# Shaping a nanobody against a nitrogen fixation protein

Our target is a nitrogen fixation protein from Streptomycetaceae: MDEQENVAWCPSSKPDRPEAVVLGVHADSDGLSYLDTPVPAAEATVFLPVDVLPTKAIRFAAHCYAECAQRVGDDCGLVTKVARHAPSVEESSLPKCHLRPRCKWWQQTGIDACRRCPLVVHDVKVGDELTMRIANPNVAADEV

Our starting nanobody, numbered sequentially along its chain, is: EVQLVESGGGLVQAGGSLRLSCVASGITSRLLFMAWYRQPPGNERDWVATIFVSRTKYADSVKGRFTVSRDNAKNTLYLQMNSLEPEDTATYYCWDISRKIWGQGTLVTVSS

A model of the two together, with the target as the first chain:
Amino acid sequence: MDEQENVAWCPSSKPDRPEAVVLGVHADSDGLSYLDTPVPAAEATVFLPVDVLPTKAIRFAAHCYAECAQRVGDDCGLVTKVARHAPSVEESSLPKCHLRPRCKWWQQTGIDACRRCPLVVHDVKVGDELTMRIANPNVAADEV
Amino acid sequence: EVQLVESGGGLVQAGGSLRLSCVASGITSRLLFMAWYRQPPGNERDWVATIFVSRTKYADSVKGRFTVSRDNAKNTLYLQMNSLEPEDTATYYCWDISRKIWGQGTLVTVSS
């Protein structure tokens, strides 16, 4: 009874954790297209072409865990940087998100995180300096 | 409640073409993660194709002959089948991967 209420979830995770689920799928111009219900990550990745890096095509969610490099005390340092510095989607309404009730980014930062979450695309290795500083766990939010 | 309804099946001669439709009702989001399967008479369902946003993947047996597309405004998934052969005879199903829902199927019969 207590396991699901006490675990916060990260909306930007890798697919390899046992609890990992699909949050949505990336489109070039649309940011993130959310799924209505969670799909286990393992079930979704079998349908990808073998040459597609899963995190480039799919946004995964998994548990927020104690040894996460982005952790600052009880907070997620990544979402602090995302909410403050990342580009925001232009839509006026907040998209439906099946993760939101248990999402650490929502719990910590609210709507500011959700307006930026669709545009967080981690696997742009040669991204601009801003993107790399936001993602770097050694860069504090006021150092971005 | 989400429902998937296939249509467009029928009898066609070898070498002919058909376009199947899969219309989704009761959905609140786009059809992003979908597949086509087929079940030949007396056999198990075989994977035909998957569409994942803008990316597609096809079984080797249909590559170059079948094309999947989607019209999000109509909540409809399509399967264009060209150069049909008798071994393409099957009941064709659409499958919503995220919702784990099958359609009811549409029969395609390809005659010699």

Every structure and binding effect we discuss is a computational prediction, not a measurement.

## 1. Phe52 to Leu and Val53 to Tyr

We begin in the binder's CDR2, changing Phe52 to Leu and Val53 to Tyr. The starting design cannot be placed reliably on the target, so their original contacts are unknown. This candidate is predicted to bind more strongly, and it becomes our incumbent, the design we build on.

Leu52 rests against target Val25 and Ile58, and Tyr53 against Val25 and Ala27. The pair plausibly fits this nonpolar strand surface better, though we cannot credit either change alone.

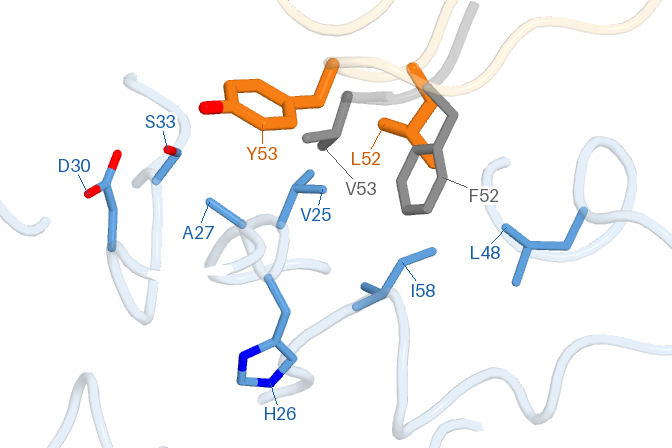
Phe52 to Leu and Val53 to Tyr, with old side chains gray, new ones orange, and target residues including Val25, Ala27 and Ile58 blue. Only one of the repeated predictions is pictured each time, with dashes for its possible hydrogen bonds; the text counts only contacts that most of the models share.

## 2. Ile97 to Tyr

Over in CDR3, we change Ile97 to Tyr. The isoleucine only grazes target Phe47. As modelled, this variant engages the target more strongly than the incumbent, so we keep it.

Tyr97 packs against Phe47, and binder Ser98 gains a hydrogen bond to the backbone of target Thr37, while binder Arg55 leaves target Ala57. A broad ring probably covers the phenylalanine better than isoleucine can.

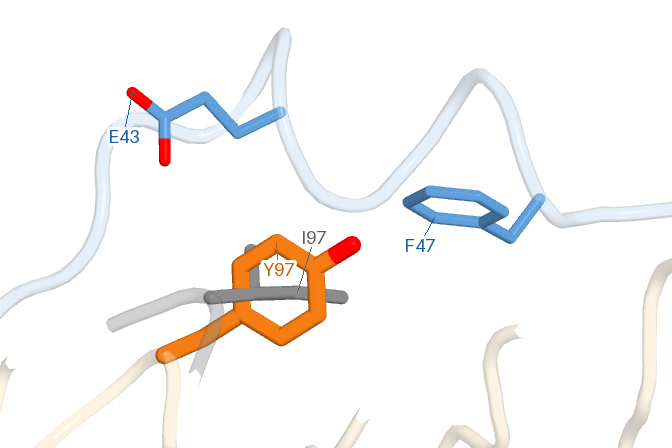
Ile97 to Tyr, beside target Glu43 and Phe47.

## 3. Arg99 to Asn

Now take Arg99 to Asn, where the arginine forms a salt bridge with target Asp36. Relative to the incumbent, predicted binding is about the same, and Arg99 stays.

Asn99 hydrogen-bonds to Asp36, and binder Ser29 now bonds to that aspartate through its backbone instead of its side chain. A neutral hydrogen bond can apparently stand in for the charge pair.

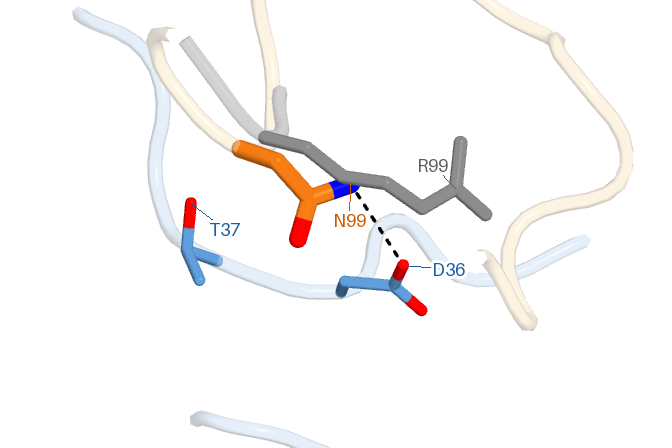
Arg99 to Asn, with target Asp36 and Thr37.

## 4. Arg30 to Thr

In CDR1, we change Arg30 to Thr, replacing a hydrogen-bond partner of target Ser33. We assess binding, and the prediction roughly matches the incumbent's, so we carry nothing forward.

Thr30 makes no lasting contact with the target, which suggests that the arginine's bond contributes little.

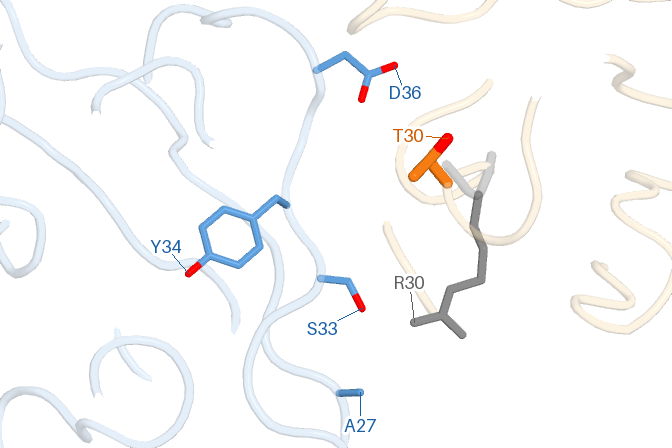
Arg30 to Thr, near target Ser33 and Tyr34.

## 5. Leu32 to His

What about Leu32 to His? This CDR1 leucine lies against target Ser33 and Leu35. The variant is predicted to engage the target less strongly than the incumbent, and we set it aside.

His32 touches Ser33 and hydrogen-bonds to it, but gives up Leu35. Binder Phe33 also loses target Val39, and binder Ser29 and Ser98 lose hydrogen bonds to target Asp36 and Thr37, respectively. The new bond seems not to repay the disturbance around it.

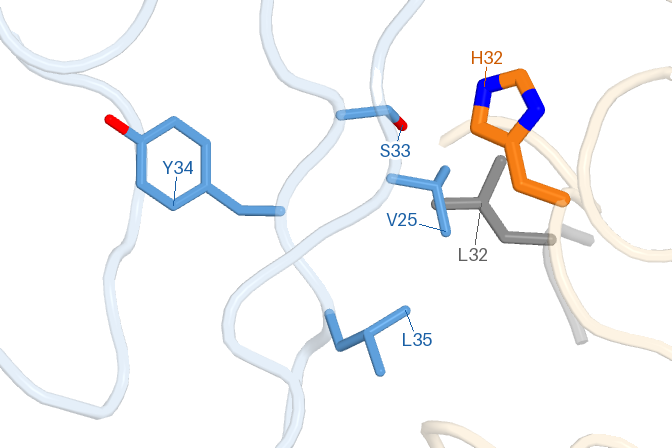
Leu32 to His, among target Val25, Ser33 and Leu35.

## 6. Leu52 to Trp

Back in CDR2, we change Leu52 to Trp, where the leucine sits against target Ile58. Relative to the incumbent, expected binding is far worse, so Leu52 stays.

No dependable bound arrangement emerges, leaving us no contacts to inspect. Tryptophan may simply be too bulky for this space.

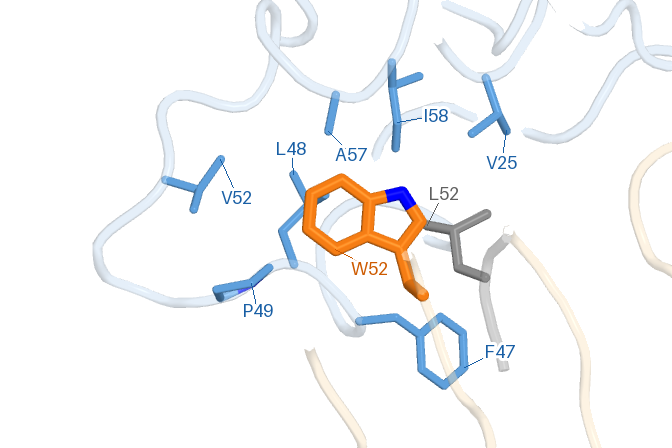
Leu52 to Trp, with target Val25, Phe47 and Ile58.

## 7. Leu52 to Ile and Tyr53 to Met

Here we pair Leu52 to Ile with Tyr53 to Met. The leucine touches target Ile58, and the tyrosine Val25 and Ala27. This candidate is computed to bind about as strongly as the incumbent, which we retain.

Ile52 meets target Val25 and Phe47, while Met53 keeps the tyrosine's partners. Binder Ser98 trades its side-chain bond to target Thr37 for one between backbones, and binder Ser29 releases target Asp36. This patch appears to accept other hydrophobic residues of comparable size.

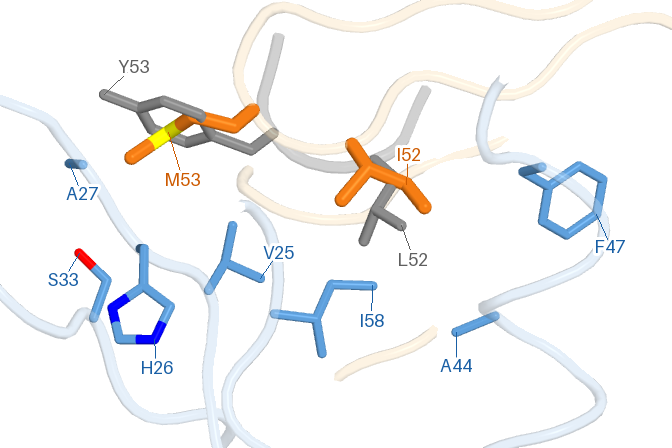
Leu52 to Ile and Tyr53 to Met, near target Val25, Ala27, Phe47 and Ile58.

## 8. Ser29 to Lys

Consider Ser29 to Lys, at the CDR1 serine that hydrogen-bonds to target Asp36. In the prediction, the variant engages the target about as strongly as the incumbent, and Ser29 remains.

Lys29 finds no steady partner, even with an acidic residue nearby. We can infer that the serine's bond is dispensable.

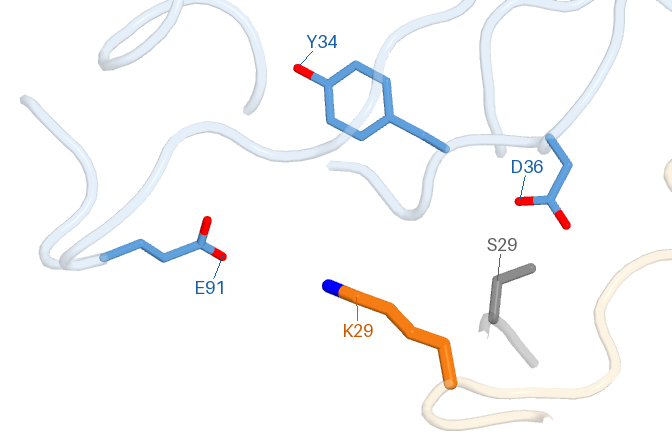
Ser29 to Lys, with target Tyr34, Asp36 and Glu91.

## 9. Tyr53 to Glu and Arg55 to Val

Within CDR2, we combine Tyr53 to Glu and Arg55 to Val. The tyrosine covers target Val25 and Ala27, and the arginine leans on target Val52. Against the incumbent, modelled binding is about level, so neither change is kept.

Glu53 holds on to Val25 alone, and Val55 just brushes target Phe47 and Pro49. The contacts do not explain why this thinner packing costs so little.

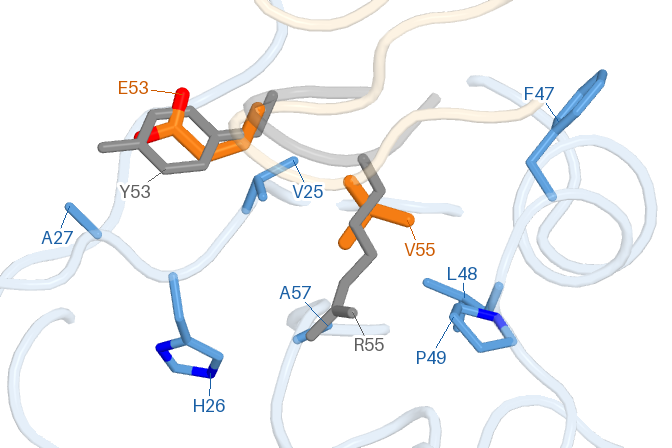
Tyr53 to Glu and Arg55 to Val, beside target Val25, Ala27, Phe47 and Pro49.

## 10. Leu32 to Arg and Phe33 to Gln

Returning to CDR1, we change Leu32 to Arg and Phe33 to Gln. The leucine contacts target Ser33 and Leu35, and the phenylalanine Val39, Ala44 and Phe47. This candidate is predicted to bind far less strongly than the incumbent, and we drop it.

Its position on the target becomes uncertain. Charged and polar groups probably suit this largely nonpolar surface poorly, but we cannot separate their effects.

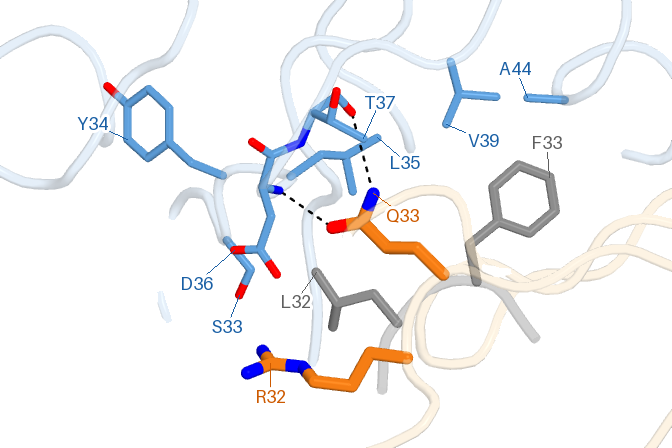
Leu32 to Arg and Phe33 to Gln, near target Ser33, Leu35, Val39 and Ala44.

## 11. Ser98 to Val

Now look at Ser98 to Val in CDR3. The serine nestles against target Leu35, hydrogen-bonds to the backbone of Asp36 and Thr37, and bonds to Thr37 through its own backbone too. As modelled, the variant engages the target far more weakly than the incumbent, so Ser98 stays.

We get no trustworthy complex. Valine lacks the hydroxyl and adds a branch, so it likely breaks hydrogen bonds and crowds the target's loop.

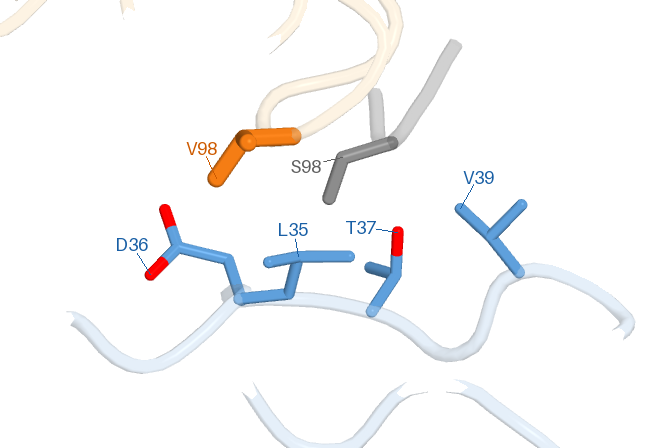
Ser98 to Val, alongside target Leu35, Asp36 and Thr37.

## 12. Phe33 to Tyr

Next comes Phe33 to Tyr, at the binder ring lying among target Val39, Ala44 and Phe47. Relative to the incumbent, predicted binding is far worse, and we keep Phe33.

The candidate has no well-defined placement. Since the only addition is a hydroxyl, the likely explanation is a snug, nonpolar site that offers it neither room nor a partner.

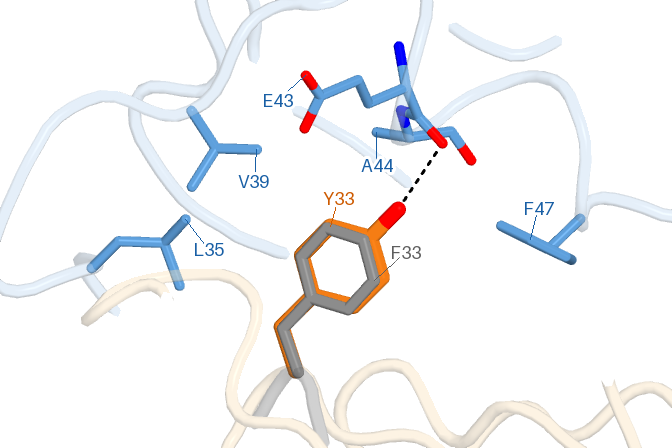
Phe33 to Tyr, among target Val39, Ala44 and Phe47.

## 13. Arg55 to Asn

We revisit CDR2 with Arg55 to Asn, where the arginine rests on target Val52. The candidate is computed to bind more strongly than the incumbent, and takes its place.

Asn55 settles against target Leu48 and Pro49, and binder Leu32 picks up target Val25. Asparagine may fit this loop more closely. Shortening alone may not suffice, since valine brought no gain, although it came paired with Glu53.

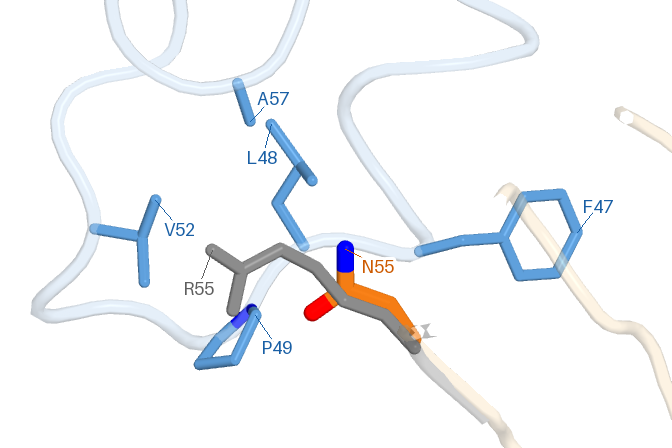
Arg55 to Asn, with target Leu48, Pro49 and Val52.

## 14. Arg99 to Ala

On this incumbent, we change Arg99 to Ala. The arginine both packs against target Asp36 and forms a salt bridge with it. The variant is expected to engage the target less strongly, so Arg99 remains.

Ala99 merely skims target Thr37. Elsewhere, binder Ser29 loses its bond to Asp36, and binder Leu52 gains target Leu48. Recall that asparagine is tolerated here: the position seems to need a polar partner for Asp36, charged or not.

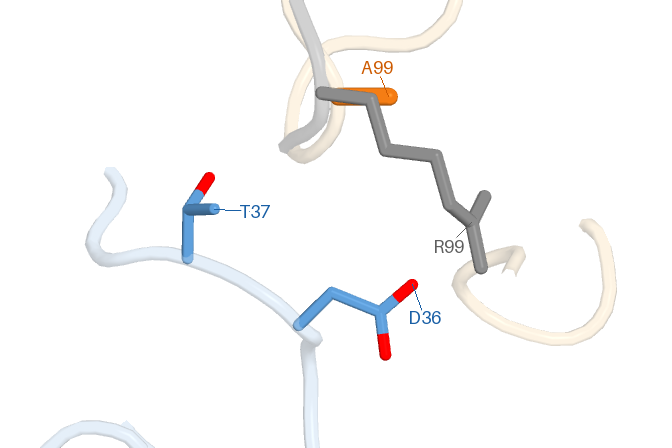
Arg99 to Ala, beside target Asp36 and Thr37.

## 15. Arg30 to Ser and Leu32 to Tyr

In CDR1, we combine Arg30 to Ser with Leu32 to Tyr. The arginine hydrogen-bonds to target Ser33, and the leucine touches Val25, Ser33 and Leu35. Relative to the incumbent, predicted binding improves, and we carry both changes forward.

Ser30 preserves the bond to Ser33. Tyr32 spreads across target Val25, Ala27, Asp30 and Ser33, hydrogen-bonding to Asp30. Binder Ser98 and Lys100 gain bonds to target Thr37, and binder Leu52 trades target Ala44 for Val25. Binder Ser29 and Phe33 lose target Asp36 and Val39, respectively.

Tyrosine may reach partners that leucine and histidine cannot, though no candidate tests it alone.

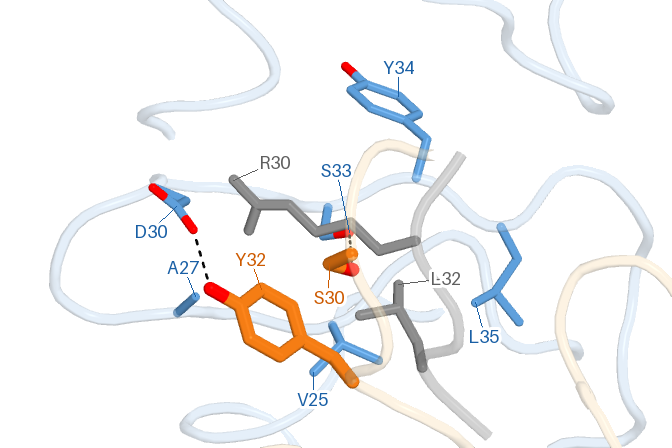
Arg30 to Ser and Leu32 to Tyr, near target Val25, Ala27, Asp30 and Ser33.

## 16. Thr50 to Trp and Leu52 to Ile

In CDR2, we pair Thr50 to Trp with Leu52 to Ile. The threonine contacts target Phe47, and the leucine Val25 and Ile58. This candidate is predicted to bind far less strongly than the incumbent, and we keep neither change.

It cannot be positioned with any certainty. Because Ile52 was tolerated earlier, crowding by Trp50 is the likelier cause, but the neighbouring residues differed then.

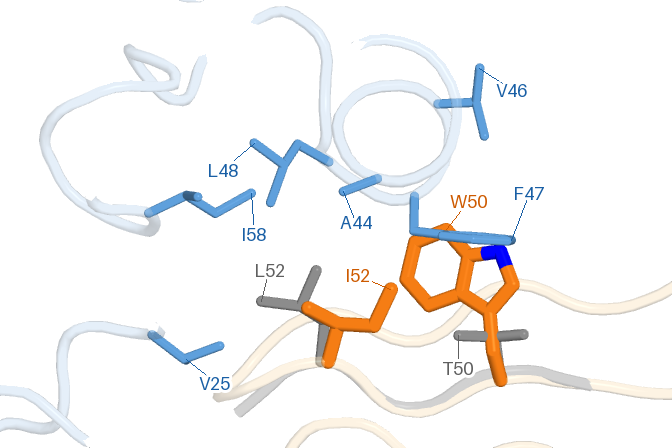
Thr50 to Trp and Leu52 to Ile, overlaid on the incumbent's pose near target Val25, Phe47 and Ile58.

## What this target wants from a binder

Our best design is candidate 15, predicted to bind far better than the start, with a confidently modelled interface. It carries Ser30, Tyr32, Leu52, Tyr53, Asn55 and Tyr97: EVQLVESGGGLVQAGGSLRLSCVASGITSSLYFMAWYRQPPGNERDWVATILYSNTKYADSVKGRFTVSRDNAKNTLYLQMNSLEPEDTATYYCWDYSRKIWGQGTLVTVSS

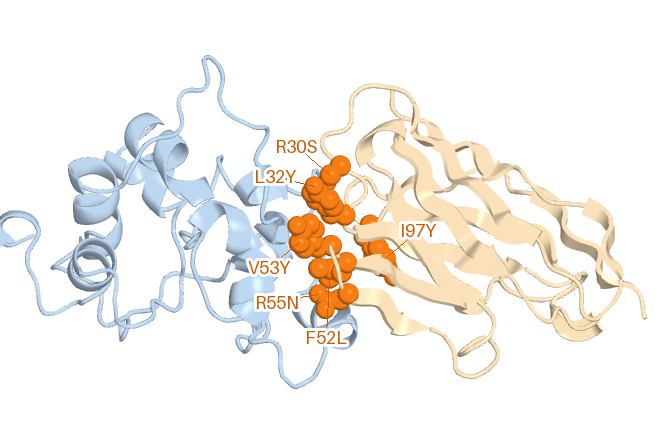
The whole final complex, with the target pale blue, the binder pale orange, and side chains that differ from the start as orange spheres.

So what do the predictions favor? Around target Phe47, they favor aromatic packing from binder Phe33 and Tyr97, with Trp47, Thr50 and Lys57 also in contact. On the target's strands, they favor a medium-sized aliphatic side chain at binder position 52, flanked by Tyr32 and the more tolerant position 53. Asn55 suits the target's Leu48 and Pro49.

Along the target's Asp36 and Thr37, they favor polar partners: a small hydroxyl-bearing serine at binder position 98, and a hydrogen-bond donor such as arginine or asparagine at 99. Binder positions 29 and 30 appear forgiving.

They argue against tyrosine at 33, tryptophan at 52, valine at 98 and, less sharply, histidine at 32 or alanine at 99. Arg32 with Gln33, and Trp50 with Ile52, are strongly disfavored as pairs. The predicted preference is for close nonpolar packing, with polar groups placed where the target offers them a partner.